Designing a nanobody against an acyl carrier protein

The target is the acyl carrier protein of Nocardioides glacieisoli. Its site is a mostly helical surface that mixes hydrophobic side chains with many acidic ones.

Target sequence: MRPSLTTAGAVPGARLDSALGRDQKSPARKGTSPMDEFLQFVAEIFEVDVSAISPDTRYGEIPEWDSLMHLRLIGEIEERYEVELPLDDASDIQTLRDFYALTQA

Starting nanobody (VHH): QVQLQESGGGLVQAGGSLRLSCAASGTNIEDYTMGWYRQAPGKERELVAGILRGGRIFYADSVKSRFTISRDNAKNTVYLQMNSLKPEDTAVYYCAAIEPGYSTADYWGQGTQVTVSS

This is the structural model for those sequences.
């Protein structure tokens, strides 16, 4: 029988173990969903108003998302979400929704 | 201020090899995502290979298995080894340094010409 998780994290579903605790959901009145937070983060990287992008925005569709920005975006997302994205020619990553889904795997 | 200097370009016959170097000053390249880009006449600049700050490496499909990017932090230099060169690899090759974070500058070298003759 192996421990199902490290004791360091058993953090529970409480807000006890971090001020940035999980379950830090936005207020319902217009709560910012995780997707909305992702889009705001990406908009800051692109230096555009978040209204200029959406989950369906594709690589190359807007001038700010060119090949240089694509590499920057991969790096910034990997750091923010602590994930390793596929780095092939990214034929599987075509939209911001695709990027977001990879942060949830 | 970050400055990048490419070298190693030239004329080579198809099937040959070249090694490009990008020497950096004004920063430590291990703090940057580094990339090699190329631009042929009349075409958009395209990513050839990249190396993320953490060392993860990325290649365009068109050069995969023929080109190798590497980094020597002690020499503050990034390399692109290009083997089995084809005429379609003819382009000006640029080194780029991508500063992490928001509102950041990207830095480019002046470019080095690679010409592959058939």
């Amino acid at each position: 029988m192996r421990p199902s998780l490290t004791t360091a994290g058993a953090v529970p579903g409480a807000r006890l173990d971090s001020a940035l605790g999980r379950d830090q959901k936005s207020p319902a009145r217009k709560g910012t969903s995780p997707m909305d937070e992702f889009l705001q983060f990406v908009a800051e990287i692109f230096e555009v108003d978040v209204s200029a992008i959406s989950p369906d925005t594709r690589y190359g569709e807007i001038p700010e998302w060119d090949s240089l920005m694509h590499l920057r975006l991969i790096g910034e997302i990997e750091e923010r979400y602590e994930v390793e994205l596929p780095l092939d020619d990214a034929s599987d990553i075509q939209t911001l929704r695709d990027f977001y889904a990879l942060t949830q795997a | 201020q970050v400055q990048l200097q490419e070298s190693g370009g030239g004329l080579v016959q198809a099937g040959g090899s070249l090694r490009l170097s990008c020497a950096a000053s004004g920063t430590n390249i291990e703090d940057y995502t580094m990339g090699w880009y190329r631009q042929a006449p009349g075409k958009e600049r395209e990513l050839v290979a990249g190396i993320l700050r953490g060392g993860r490496i990325f290649y365009a499909d068109s050069v995969k298995s023929r080109f190798t990017i590497s980094r020597d932090n002690a020499k503050n230099t990034v390399y692109l080894q290009m083997n089995s060169l084809k005429p379609e690899d003819t382009a000006v090759y640029y080194c780029a340094a991508i500063e992490p974070g928001y509102s950041t500058a990207d830095y480019w070298g002046q470019g080095t010409q690679v010409t592959v003759s058939s």

All complexes here are computer models, and every binding outcome is predicted from them rather than measured. Residues are numbered sequentially along each chain, not by an antibody scheme. Each variant is built on, and compared with, the best design so far, called the incumbent. Mutations are always in the binder.

L52->R/R56->Q, both in CDR2, is predicted to impair binding severely. In the incumbent, L52 grazes target L71, I74 and E78, while R56 forms salt bridges with target E78 and E84 and a hydrogen bond to the backbone of L85. The variant has no reliable pose. Losing the salt bridges or pushing a long, charged side chain toward hydrophobic residues could each be responsible.

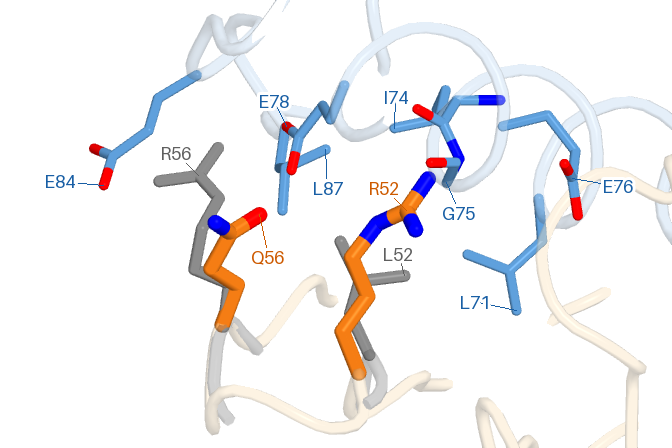
L52->R/R56->Q is laid onto the earlier pose near target L71, I74, E78 and E84, with old side chains gray, new ones orange and target residues blue. Throughout, dashed lines are the polar contacts of just the one model drawn; the description keeps to bonds found in a majority of the models.

R56->I/Y59->W is expected to be a much weaker binder. Isoleucine cannot reproduce the polar contacts of R56, and tryptophan adds bulk at a CDR2 position with no lasting target contact. The first seems the likelier cause, but the complex is too uncertain to tell.

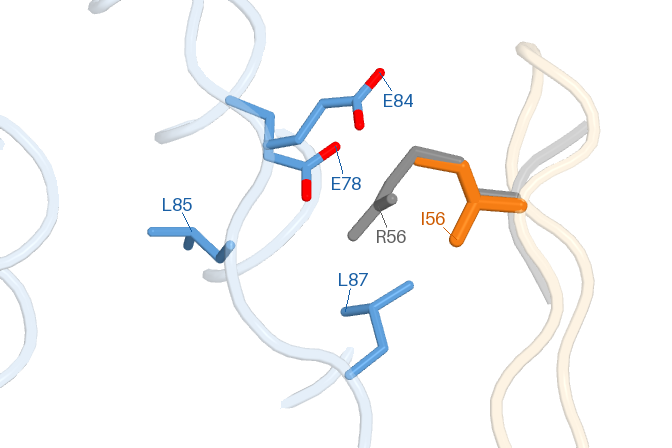
R56->I is overlaid on the earlier pose beside target E78, E84, L85 and L87.

T33->D/P100->S sharply impairs predicted binding. T33 in CDR1 rests against target L71, and P100 in CDR3 brushes target R72 and E76. No dependable pose emerges, though a charged aspartate against leucine would plausibly be costly.

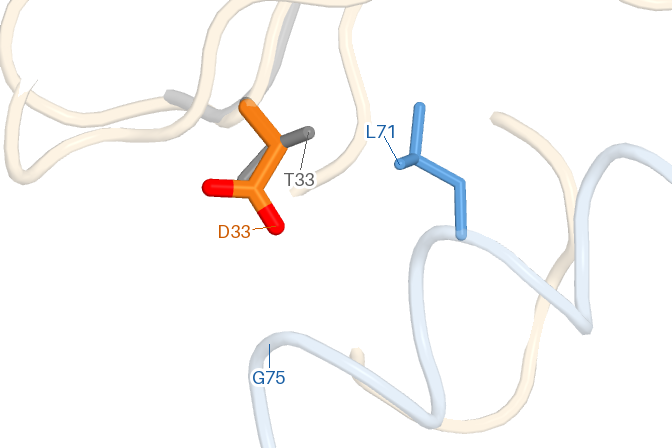
T33->D is shown on the earlier pose with target L71 and G75.

I57->T leaves predicted binding about the same. This CDR2 isoleucine has no persistent partner, and threonine only just reaches target D88. The backbone of binder A105 gains a hydrogen bond to target R72 without evident benefit, and the mutation is not kept.

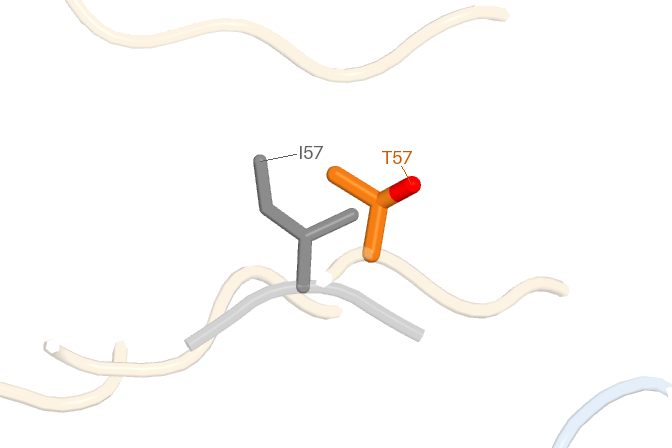
I57->T is shown with no target residue near enough to draw.

With G101->D, the nanobody is expected to be a far weaker binder. The backbone of G101, in CDR3, hydrogen bonds to target E76. The variant cannot be placed with confidence, but aspartate may repel that glutamate or disfavor a loop shape that glycine allows.

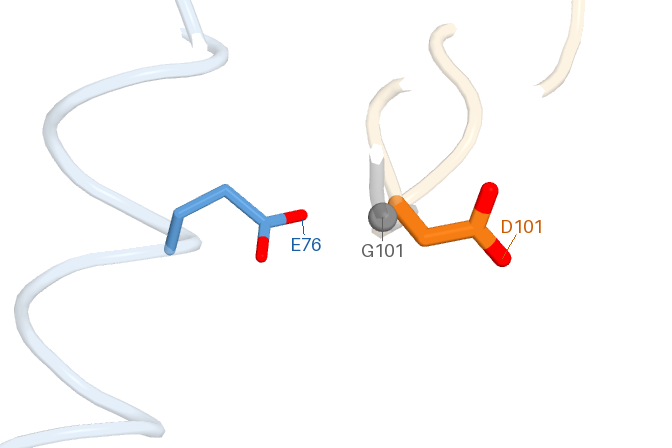
G101->D is laid onto the earlier pose next to target E76.

G50->T is predicted to impair binding greatly. G50 in CDR2 lies at the edge of contact with target L71, and the threonine version finds no convincing pose. Having no side chain, glycine may leave room that the leucine needs.

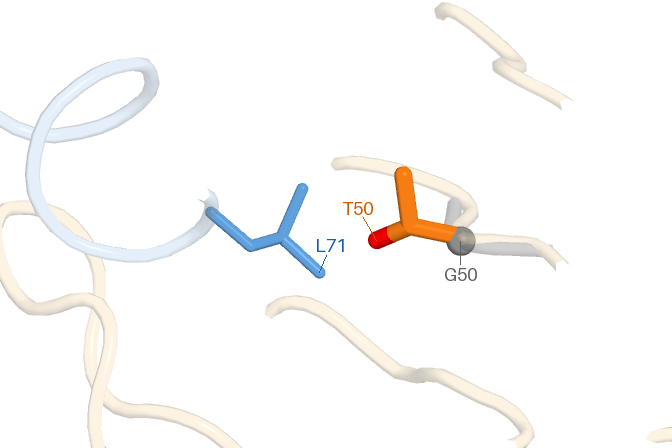
G50->T is overlaid on the earlier pose near target L71.

G50->L is expected to give a much weaker binder. Leucine might seem a natural partner for target L71, yet the light glycine contact again gives way to an uncertain complex. Since polar and hydrophobic replacements both fare badly, lack of space is the simplest inference.

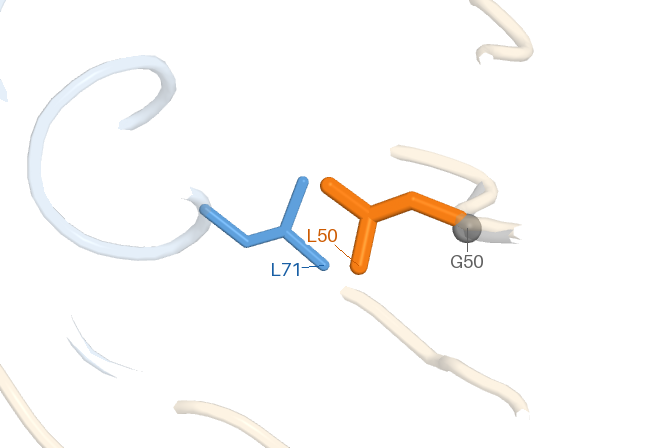
G50->L is overlaid on the earlier pose near target L71.

Y59->R/E99->S makes little difference to predicted binding and is not carried forward. Neither residue at position 59 holds a contact with the target. In CDR3, serine keeps the hydrogen bond that E99 makes to target R72, probably because that bond uses the binder's backbone.

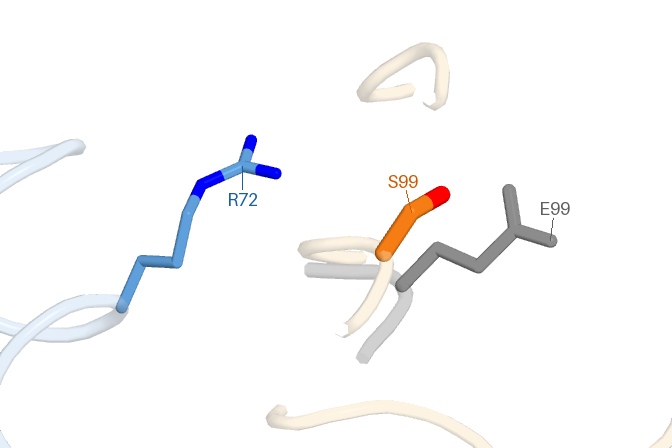
E99->S is shown beside target R72.

F58->W/P100->D is predicted to impair binding. F58 in CDR2 lies against target L87, while P100 skims target R72 and E76. The new contacts are uncertain: the larger ring may fit poorly, or aspartate may be unwelcome near E76.

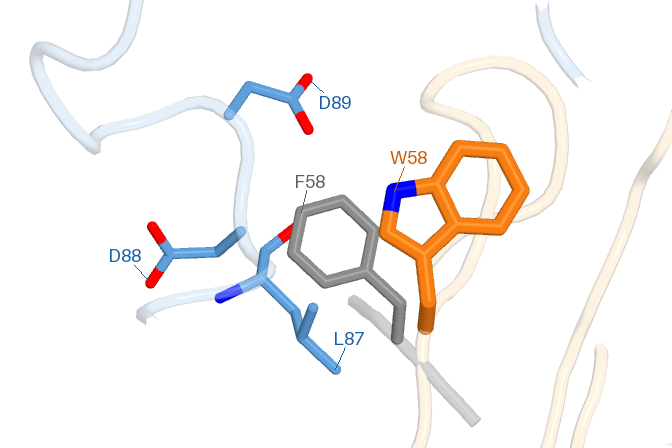
F58->W is shown with target L87, D88 and D89.

For R56->V/P100->N, the prediction is a far weaker binder. Valine cannot make the salt bridges or side-chain hydrogen bond of R56, and asparagine replaces the lightly touching proline with a polar group. Without a trustworthy pose, the contacts cannot apportion the loss.

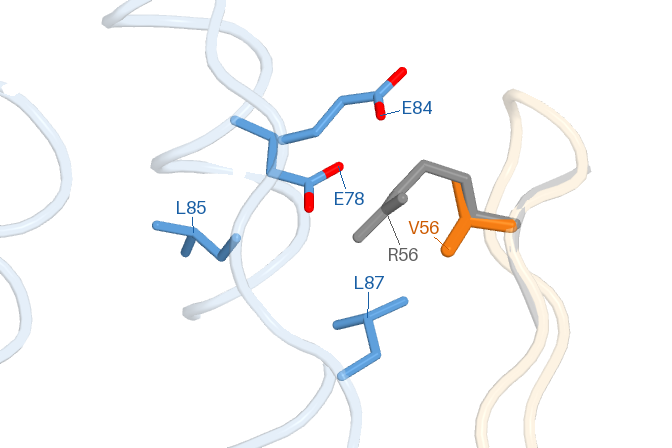
R56->V is laid onto the earlier pose among target E78, E84, L85 and L87.

L52->I/F58->N is expected to be a weaker binder. Isoleucine changes the branching near target L71, I74 and E78, and asparagine removes the ring that meets target L87. Poorer hydrophobic packing is a reasonable guess, although the pose is unresolved.

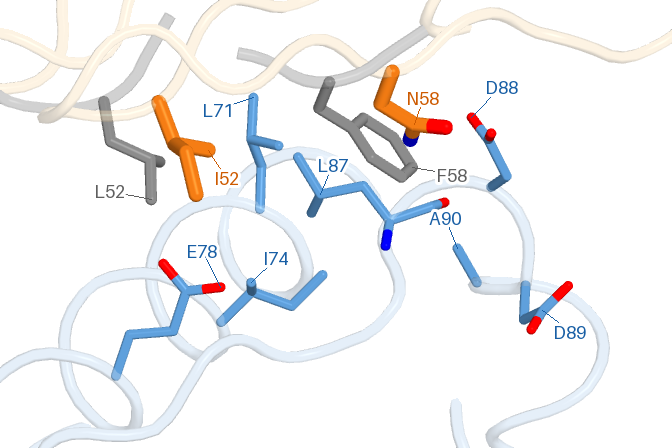
L52->I/F58->N is shown near target L71, I74, E78 and L87.

T104->G is predicted to improve binding, and this variant replaces the starting design as the incumbent. The threonine's hydrogen bond from CDR3 to target R72 becomes a backbone bond from glycine, and the backbone of binder A105 also engages R72. Glycine may let the loop settle around the arginine. The A105 bond alone is an unlikely explanation, since it also appears with I57->T.

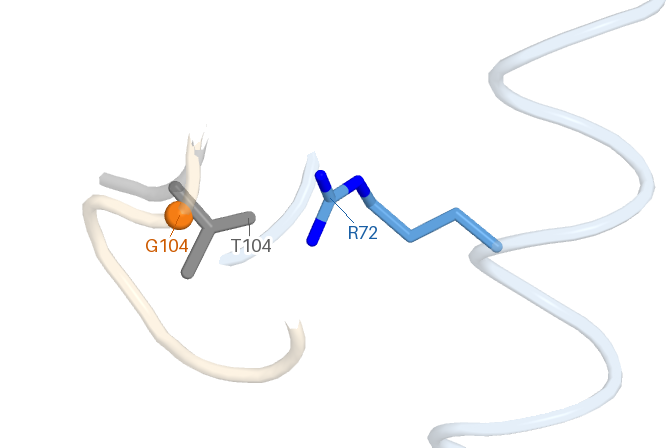
T104->G is shown beside target R72.

R56->N/P100->L is expected to be a much stronger binder, and both mutations join the incumbent. N56 gives up the salt bridges but hydrogen bonds to target E78, keeps the bond to the L85 backbone, and lies against E84 and L87. Where proline made only glancing contact, L100 nestles against target G75, E76 and E79. Glycine leaves an opening on a helix surface, which leucine may fill while touching the carbon stems of the glutamates.

The pose also shifts. The backbone of binder R45 gains a hydrogen bond to target S67, binder L52 moves from target G75 to I74, and binder F58 loses packing with target L71 and I74. Neither mutation can be credited alone, but a positive charge at position 56 is evidently dispensable in this setting.

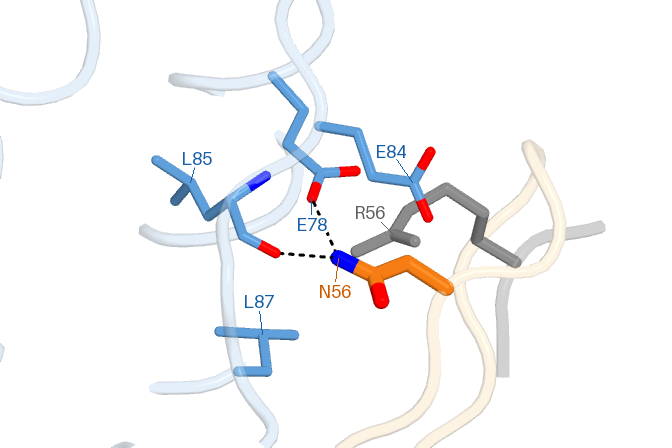
R56->N is shown among target E78, E84, L85 and L87.

E30->S/S103->P leaves expected binding essentially unchanged, and the incumbent stays. Neither position holds a target contact before or after, which probably explains the tolerance. S103 bonds to target E47 in the starting design, but that contact has already gone.

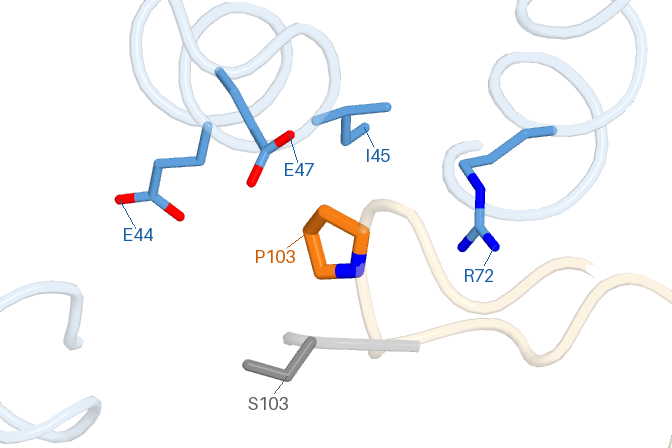
S103->P is shown near target E44, I45, E47 and R72, with the old binder laid onto the new pose.

D106->G is predicted to impair binding heavily. In the incumbent, this CDR3 aspartate forms a salt bridge with target R72, whereas glycine makes no stable contact. The pose moves and the backbone bond from binder E99 to R72 disappears. New packing of binder L52 against target E78, and of binder F58 against target L87, does not compensate, suggesting that D106 helps anchor the loop.

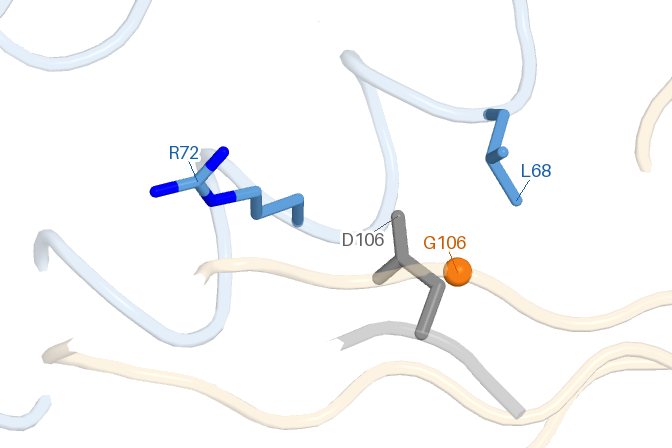
D106->G is shown with target L68 and R72.

I57->K/Y102->I improves predicted binding, and both mutations are kept. K57 grazes target L87 just as isoleucine does. Y102 has no lasting contact in the incumbent, while I102 lightly touches target E44, I45 and E47. These faint contacts do not clearly explain the gain. Lysine may suit the acidic surface, but neither mutation is tested alone.

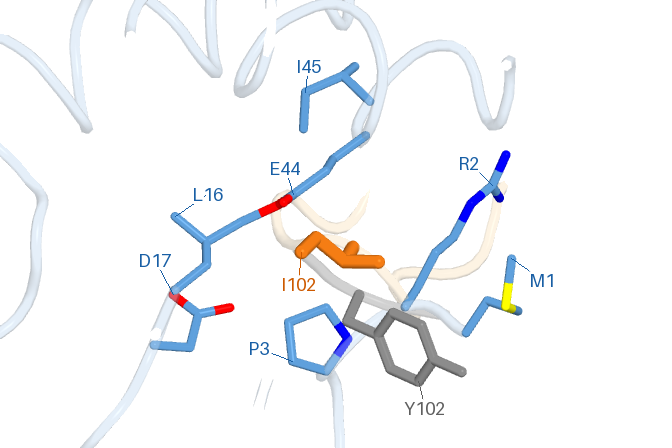
Y102->I is shown near target residues including E44 and I45, with the old binder laid onto the new pose.

The best design overall carries R56->N/I57->K/P100->L/Y102->I/T104->G. It has a confidently modeled interface and is expected to be a much stronger binder than the starting nanobody.

Final sequence: QVQLQESGGGLVQAGGSLRLSCAASGTNIEDYTMGWYRQAPGKERELVAGILRGGNKFYADSVKSRFTISRDNAKNTVYLQMNSLKPEDTAVYYCAAIELGISGADYWGQGTQVTVSS

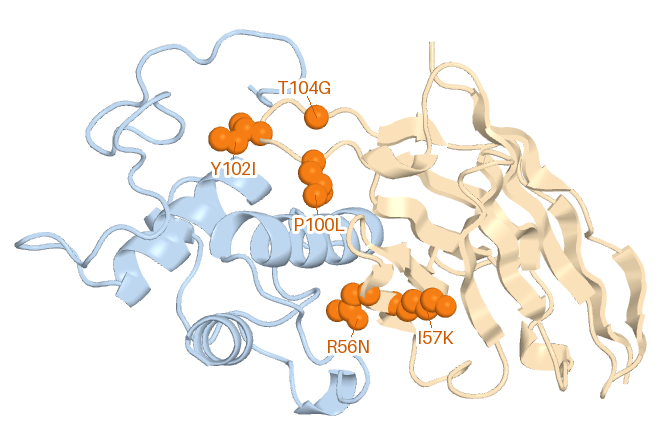
The whole final complex is shown with the target pale blue, the binder pale orange and side chains that differ from the start as orange spheres.

The predictions favor a binder that covers target L68 and L71 with largely hydrophobic surface, supplied by T33, I98 and the framework residues Y37, L47 and W108. Around target R72, they favor aspartate at binder position 106 and backbone hydrogen bonds from 99, 104 and 105, with glycine at 104. Leucine at 100, against target G75, is favored together with asparagine at 56, which bonds to target E78 and the L85 backbone. Binder R53 adds a salt bridge to target E79. Lysine at 57 and isoleucine at 102 help as a pair, for unclear reasons.

The clearest things to avoid are threonine or leucine in place of binder G50, an acid in place of G101, and loss of the D106 side chain. On the less certain evidence of paired mutations, the predictions also disfavor aspartate at 33, small polar or acidic residues at 100, glutamine, isoleucine or valine at 56, and the replacements tried for L52 and F58.